Client: The target is a CdiI immunity protein domain-containing protein from Pseudomonadota: MNIALPDWYDELLEFECESKGCVLNLNVVINGEERVINFYDLTRFSQDVESELNENGYFNDENAVILLKVTKNNIMGYLYSLVS

The starting nanobody, numbered sequentially rather than by an antibody scheme, is: QVQLVESGGGLVQPGRSLRLSCAASGYTISDYIVAWYRQAPGKQRELVASIYSDGRTRYADSVKGRFTISRDNGKNTVYLQMNSLKPEDTAVYYCNVPLMGYWGQGTQVTVSS

The predicted pose of the binder on its target:
Amino acid sequence: MNIALPDWYDELLEFECESKGCVLNLNVVINGEERVINFYDLTRFSQDVESELNENGYFNDENAVILLKVTKNNIMGYLYSLVS
Amino acid sequence: QVQLVESGGGLVQPGRSLRLSCAASGYTISDYIVAWYRQAPGKQRELVASIYSDGRTRYADSVKGRFTISRDNGKNTVYLQMNSLKPEDTAVYYCNVPLMGYWGQGTQVTVSS
Repeated sequence: MNIALPDWYDELLEFECESKGCVLNLNVVINGEERVINFYDLTRFSQDVESELNENGYFNDENAVILLKVTKNNIMGYLYSLVS
Repeated sequence: QVQLVESGGGLVQPGRSLRLSCAASGYTISDYIVAWYRQAPGKQRELVASIYSDGRTRYADSVKGRFTISRDNGKNTVYLQMNSLKPEDTAVYYCNVPLMGYWGQGTQVTVSS
């Protein structure tokens, strides 16, 4: 199993992910295949949905994944679930 | 429509200074980490400096003490002040908002006598 995150990840960036409740347009490589995923916590997802509904009248994000907290551990936990 | 535009690059002699700008439009970057990367021909892209939402900064060892990252949230812009430039600093410099996956097009910096 080969899962890769962008090399700009570190502890301080993880803090920003959790506090902002998102990592968007994240390119991951899973078993040699590139995937784009939008990770949210529930609070950020709800805010973005509401904003999009008010502005455009609809919301669609087919790459969305909702985590309890947007942390590296929770991101990796989800990604490993895809390969098991 | 989100756009990051780098500017301020150019050809300069060793020991001189340049100030790069990364102006954002279509999105407010004030509450997000913003990073400067550089890529020299035939080399991997490397992190140069980052500025976090709380104002903390981080630098690559090769530029520490010579480069300063800063931001002006009123102008939705992040800067990289590059002092005491060396030929080894020659590269295309990119700004990036990691949490959003946004990248600029890059600005060339060439340090040569």

Consultant: Every structure and change in binding described here is a prediction, not a measurement.

Client: What does Asp54Lys + Pro98Phe do to the binder?

Consultant: It makes binding far less likely, by the model. In the starting binder, Pro98 in CDR3 rests against the target's Trp8 and Leu13, while Asp54 in CDR2 has no lasting contact. The mutant has no reliable pose. Phenylalanine may fit poorly, but its effect cannot be separated from the charge reversal.

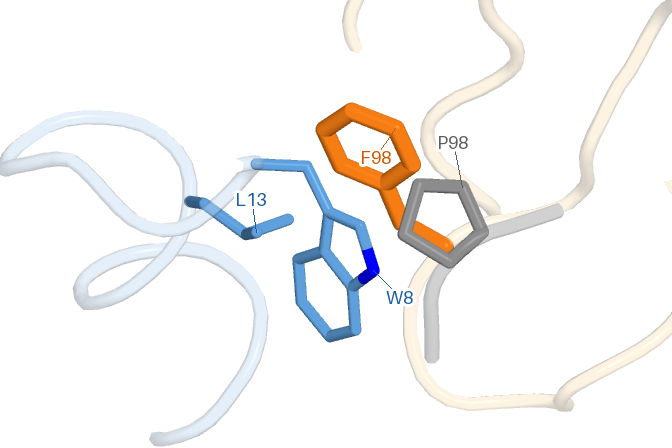
Pro98Phe laid onto the earlier pose, with the old side chain gray, the new one orange, and target Trp8 and Leu13 blue. In every panel, a dashed line is a polar contact in that particular model; the text follows the consensus of the predictions, so the two can differ.

Client: And Pro98Leu alone?

Consultant: This mutant is also far less likely to bind, and the model cannot place it. Leucine is chemically suited to target Trp8 and Leu13, so this version of the loop may depend on proline's compact, rigid ring.

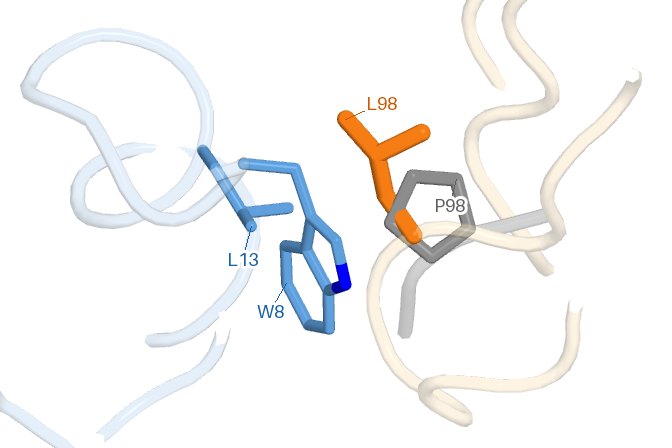
Pro98Leu beside target Trp8 and Leu13.

Client: What about Ile33Leu + Tyr52Leu + Tyr102Leu?

Consultant: The model rates it less likely to bind, with no dependable pose. Ile33 in CDR1 lies against target Leu13 and Glu16, Tyr52 in CDR2 covers target Leu12 and Glu16, and Tyr102 in CDR3 grazes target Asn25. Leucine may not reproduce those shapes.

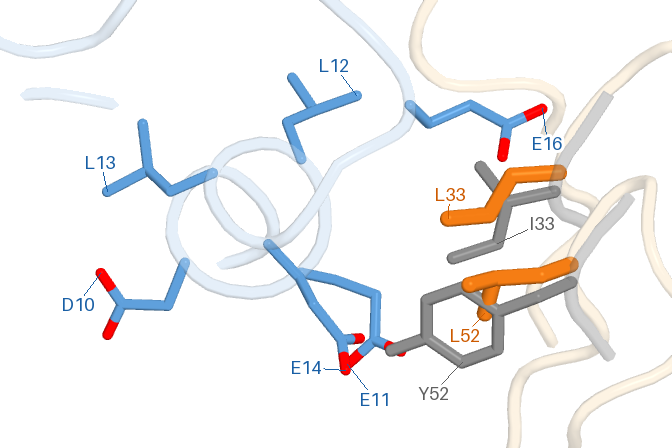
Ile33Leu + Tyr52Leu near target Asp10, Leu12, Leu13 and Glu16.

Client: How does Tyr27Phe + Arg58Ala fare?

Consultant: Binding is predicted to be less likely, and the pose is uncertain. Tyr27 in CDR1 has no stable contact, but Arg58 in CDR2 forms a salt bridge with target Asp10. Alanine cannot supply that charge, a plausible cost.

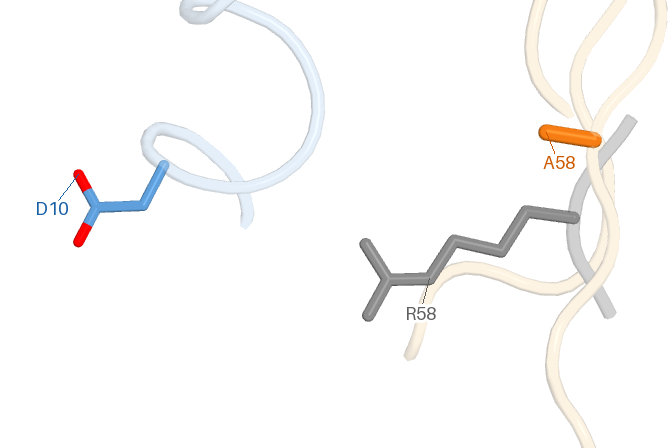
Arg58Ala beside target Asp10.

Client: What happens with Ser53Val + Pro98Met?

Consultant: The modelled chance of binding falls steeply, and no clear pose emerges. Valine lacks the hydroxyl with which Ser53 in CDR2 hydrogen-bonds to target Glu16, and methionine puts a flexible chain where proline meets target Trp8 and Leu13. Either could matter.

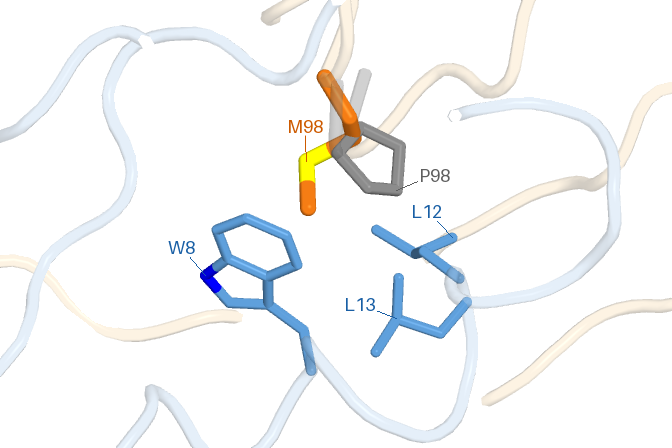
Pro98Met with target Trp8, Leu12 and Leu13.

Client: And Asp31Glu + Ser53Pro?

Consultant: It is less likely to bind, by the model, and cannot be placed reliably. Asp31 in CDR1 has a backbone hydrogen bond to target Lys20, and Ser53 bonds to target Glu16 through both backbone and side chain. Proline has neither an amide hydrogen nor a hydroxyl to donate, which may explain the decline.

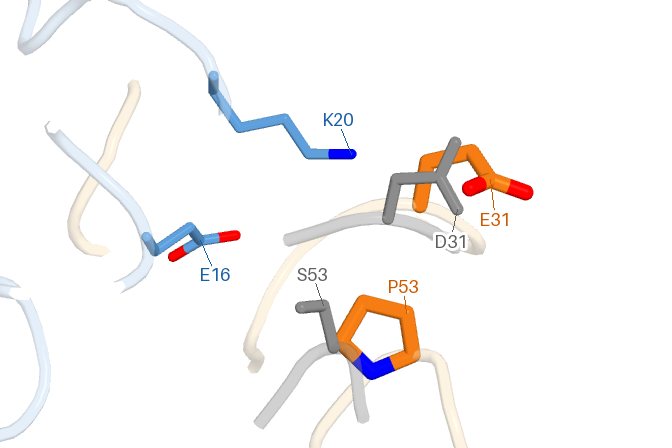
Asp31Glu + Ser53Pro near target Glu16 and Lys20.

Client: What about Ser53Ile + Pro98Arg + Leu99Val?

Consultant: Predicted binding becomes far less likely, so the starting design remains the current lead. Its Leu99 in CDR3 touches target Leu13, Glu16, Cys17 and Lys20. The mutant has no trustworthy pose, but it also removes the Ser53 hydroxyl and brings a charge to the target's hydrophobic Trp8 and Leu13, so no single substitution can be blamed.

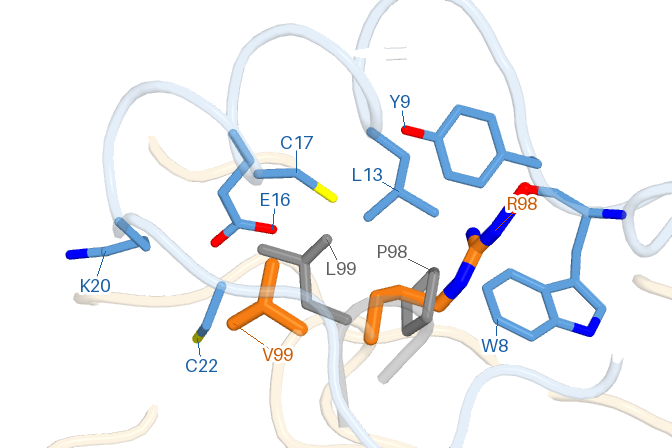
Pro98Arg + Leu99Val among target Trp8, Leu13, Glu16 and Lys20.

Client: How about Ile33Thr + Leu99Val?

Consultant: This mutant is more likely to bind, by the model, and becomes the current lead. Thr33 keeps the contact with target Leu13 and the backbone bond to Glu16, and adds a hydrogen bond to that glutamate. Val99 trades target Leu13 and Cys17 for Cys22, still touching Glu16 and Lys20 and pairing backbones with Leu24. A hydroxyl plausibly suits the carboxylate better than isoleucine does, though neither substitution is isolated.

Elsewhere, binder Tyr52 shifts from target Glu16 to Asp10, and binder Arg56 reaches target Leu12. Binder Asp31 and Tyr32 lose their hydrogen bonds to target Lys20 and Arg44.

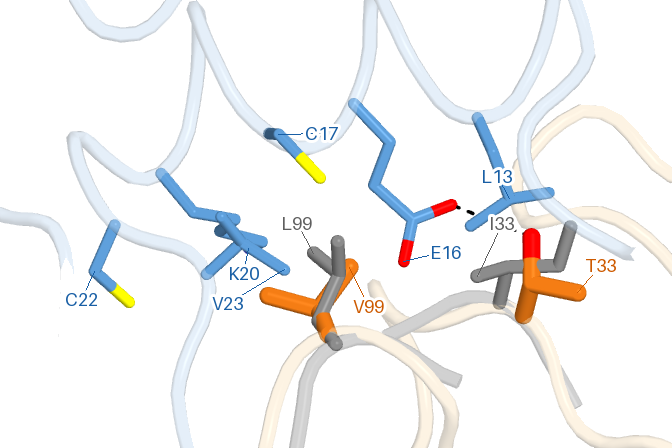
Ile33Thr + Leu99Val with target Leu13, Glu16, Cys17, Lys20 and Cys22.

Client: What does Arg56Ser + Arg58Tyr do?

Consultant: The predicted chance of binding is about the same, and the current lead stays. In CDR2, Ser56 only brushes target Leu12, where arginine packs, and Tyr58 gives up the salt bridge to target Asp10. Those contacts seem dispensable in this background.

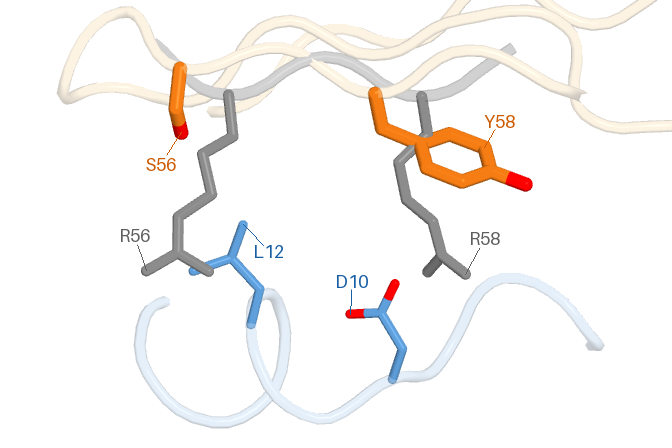
Arg56Ser + Arg58Tyr near target Asp10 and Leu12.

Client: And Ser53Phe?

Consultant: The model finds binding more likely, making this the current lead. Ser53 by now hardly reaches target Glu16, whereas phenylalanine lies across Leu12, Phe15 and Glu16 on the target's helix. Covering that largely nonpolar surface probably explains the gain. Binder Asp31 also regains its backbone bond to target Lys20.

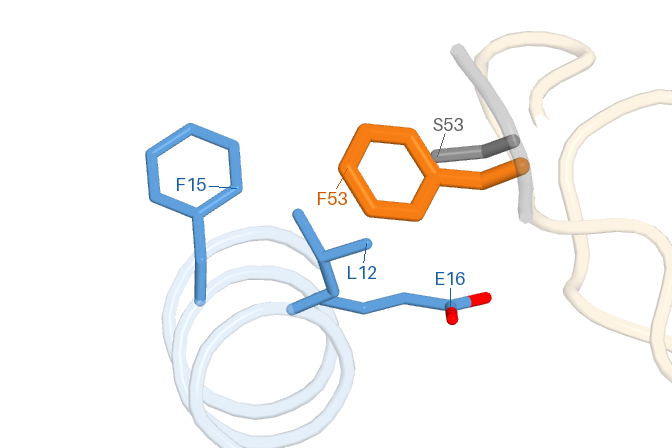
Ser53Phe with target Leu12, Phe15 and Glu16.

Client: What about Ser30Gly?

Consultant: It is about as likely to bind, by the model, and is not carried forward. Neither residue at this CDR1 position keeps in contact with the target.

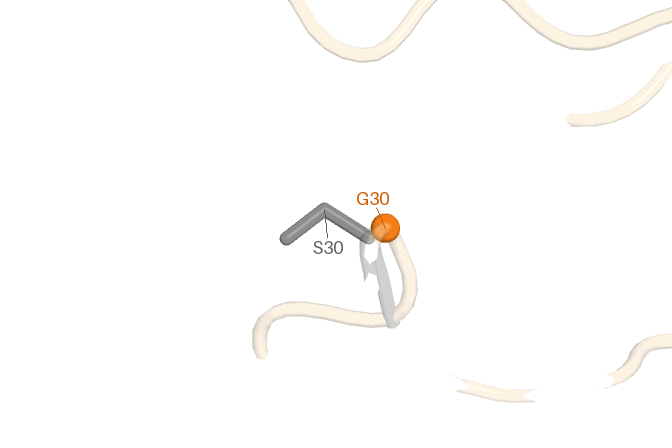
Ser30Gly, with no target residue close enough to draw.

Client: How does Thr28Ser + Arg58Lys + Pro98Thr fare?

Consultant: Its predicted likelihood of binding rises, and it becomes the current lead. Position 28 in CDR1 stays off the interface, position 58 swaps a faint touch on target Leu12 for one on Asp10, and Thr98 meets target Trp8 and Leu13 as proline does. These contacts do not explain the gain.

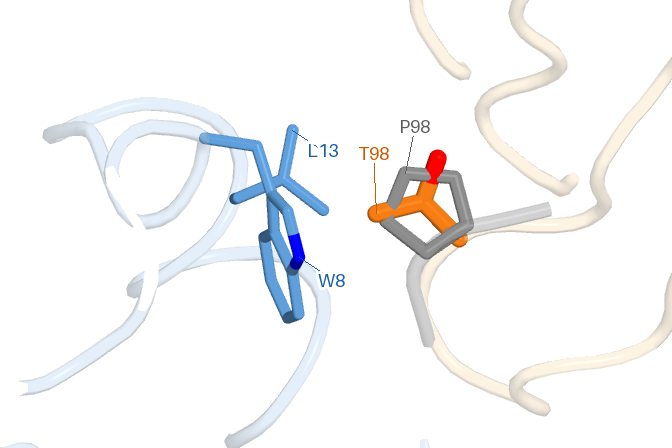
Pro98Thr beside target Trp8 and Leu13.

Client: And Thr33Ile + Val99Leu + Met100Ile?

Consultant: Binding is far less likely, by the model, with no settled pose. Restoring Ile33 and Leu99 removes the hydroxyl that bonds to target Glu16. Met100 in CDR3 lies against target Leu24 and makes a backbone bond to Asn25, an arrangement that beta-branched isoleucine might also disturb.

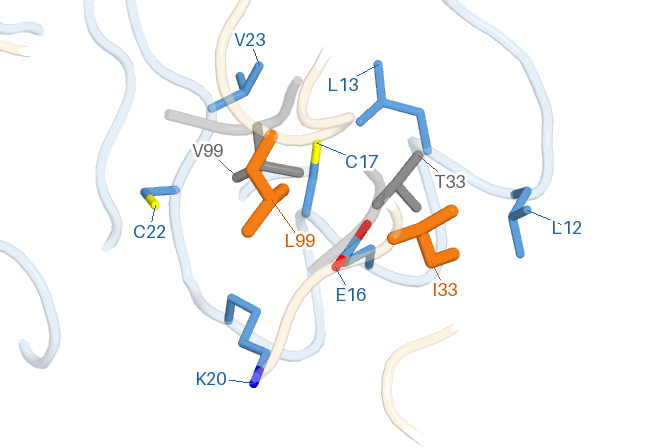
Thr33Ile + Val99Leu among target Leu13, Glu16, Lys20 and Cys22.

Client: What happens with Asp54Ser + Thr98Leu + Met100Ile?

Consultant: The model judges it far less likely to bind and cannot position it. In the current lead, Asp54 skims target Leu12 and Thr98 contacts target Trp8 and Leu13. Met100Ile is shared with the previous mutant, which makes it a suspect without proving the case.

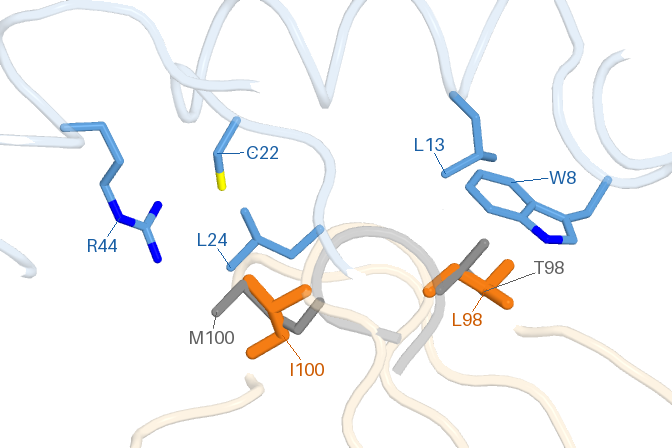
Thr98Leu + Met100Ile near target Trp8, Leu13 and Leu24.

Client: What about Tyr52Gln?

Consultant: That substitution alone makes predicted binding far less likely. Tyr52 hydrogen-bonds to target Asp10 and nestles against Asp10, Leu12 and Leu13, while the mutant has no reliable pose. Glutamine can form hydrogen bonds too, so the ring's surface and reach probably matter.

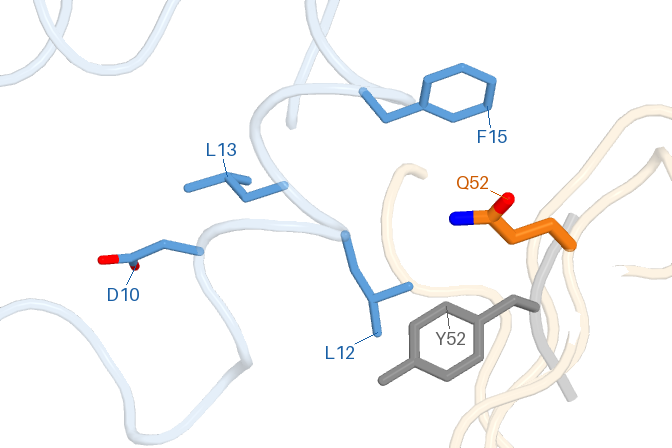
Tyr52Gln with target Asp10, Leu12, Leu13 and Phe15.

Client: And Thr33Ser + Val99Pro?

Consultant: The computed chance of binding drops sharply, leaving the pose unresolved. Proline cannot donate a backbone hydrogen bond, so it may disrupt Val99's pairing with target Leu24. Serine keeps Thr33's hydroxyl but loses the methyl that could help it contact target Leu13.

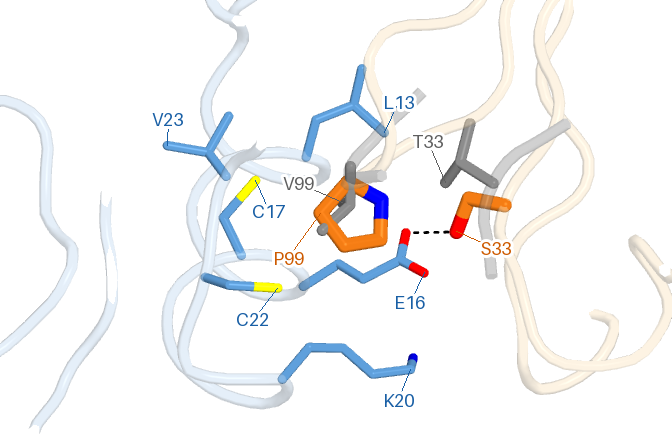
Thr33Ser + Val99Pro near target Leu13, Glu16, Lys20 and Cys22.

Client: How about Tyr27Ser + Thr98Leu + Tyr102Arg?

Consultant: By the model it is more likely to bind, and it becomes the current lead. Leu98 keeps threonine's contacts with target Trp8 and Leu13, position 27 still has no lasting contact, and Arg102 just reaches target Asn25. Binder Met100 stops packing against target Leu24. Leucine may cover the hydrophobic patch better here, but it appears in two much poorer mutants, so any benefit would depend on the surrounding sequence.

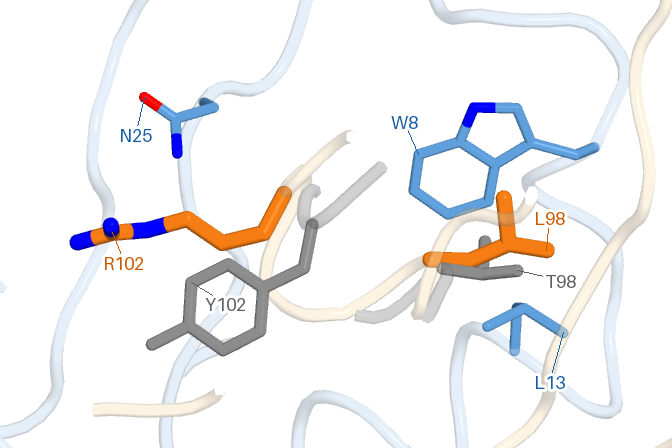
Thr98Leu + Tyr102Arg with target Trp8, Leu13 and Asn25.

Client: What does Asp31Glu + Tyr32Trp + Met100Ala do?

Consultant: It leaves the binder far less likely to bind, by the model. Glu31 turns a glancing contact into a salt bridge and backbone bond with target Lys20, Trp32 leans on that lysine as tyrosine does, and binder Gln1 gains a hydrogen bond to target Glu52. However, Ala100 loses the backbone bond to target Asn25, which may outweigh those additions.

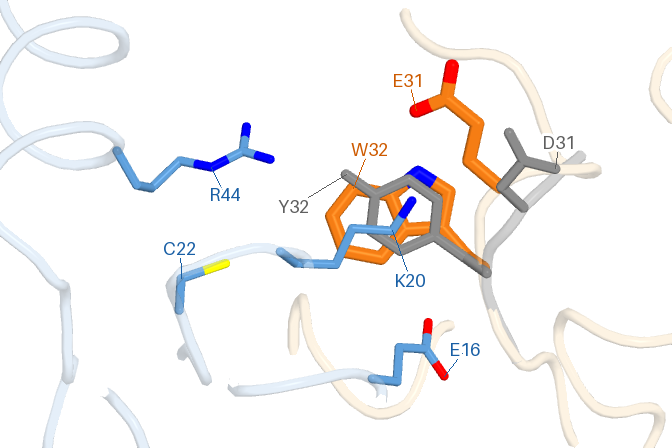
Asp31Glu + Tyr32Trp near target Glu16, Lys20, Cys22 and Arg44.

Client: And Asp31Gly + Phe53Leu + Leu98Phe?

Consultant: Binding comes out far less likely in the prediction. Position 31 stays marginal, Leu53 loses target Phe15, and Phe98 loses target Trp8 while gaining a backbone bond to Leu24. Binder Leu47 and Tyr52 now engage target Trp8, but Tyr52 loses its bond to target Asp10, and both it and binder Arg56 leave target Leu12. The bulkier residue at 98 may be displacing the interface.

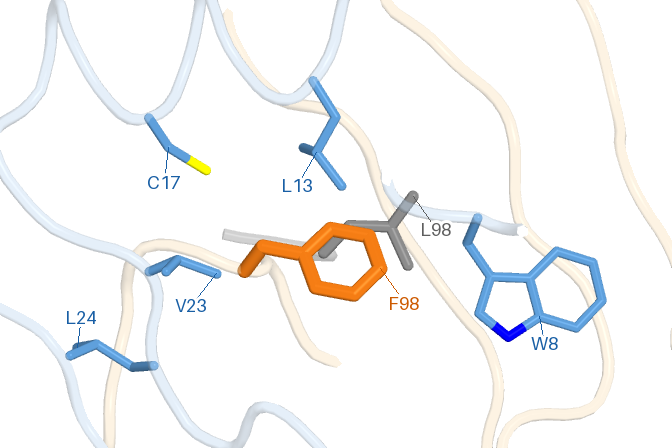
Leu98Phe among target Trp8, Leu13 and Leu24.

Client: Which design is best overall?

Consultant: The current lead, which the model rates far more likely to bind than the start, with a confidently predicted interface. It carries Tyr27Ser + Thr28Ser + Ile33Thr + Ser53Phe + Arg58Lys + Pro98Leu + Leu99Val + Tyr102Arg: QVQLVESGGGLVQPGRSLRLSCAASGSSISDYTVAWYRQAPGKQRELVASIYFDGRTKYADSVKGRFTISRDNGKNTVYLQMNSLKPEDTAVYYCNVLVMGRWGQGTQVTVSS

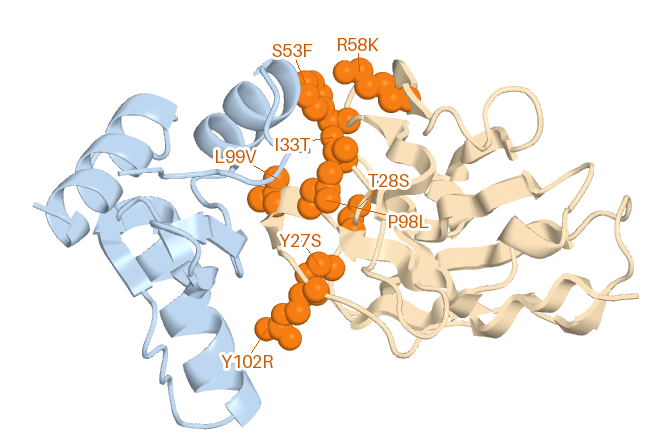
The final complex, with the target pale blue, the binder pale orange and side chains that differ from the start as orange spheres.

Client: What does this target want from a binder?

Consultant: The predictions favor aromatic rings against its helix: binder Tyr52 over target Leu12 and Leu13, bonding to nearby Asp10, and binder Phe53 over target Leu12, Phe15 and Glu16. Single substitutions support both.

Combined substitutions point to a small hydroxyl-bearing Thr33 for target Glu16, a compact Val99 beside target Lys20 and Cys22, and, depending on context, Leu98 against target Trp8 and Leu13. Binder Tyr32 rests on target Lys20, while the backbone of binder Val99, Met100 and Gly101 bonds to target Leu24 and Asn25.

The predictions disfavor losing the ring at binder position 52 and, less certainly, phenylalanine, methionine or arginine at 98, proline at 99, and isoleucine or alanine at 100. Peripheral salt bridges appear to count for less than the fit against the helix and the CDR3 backbone bonds.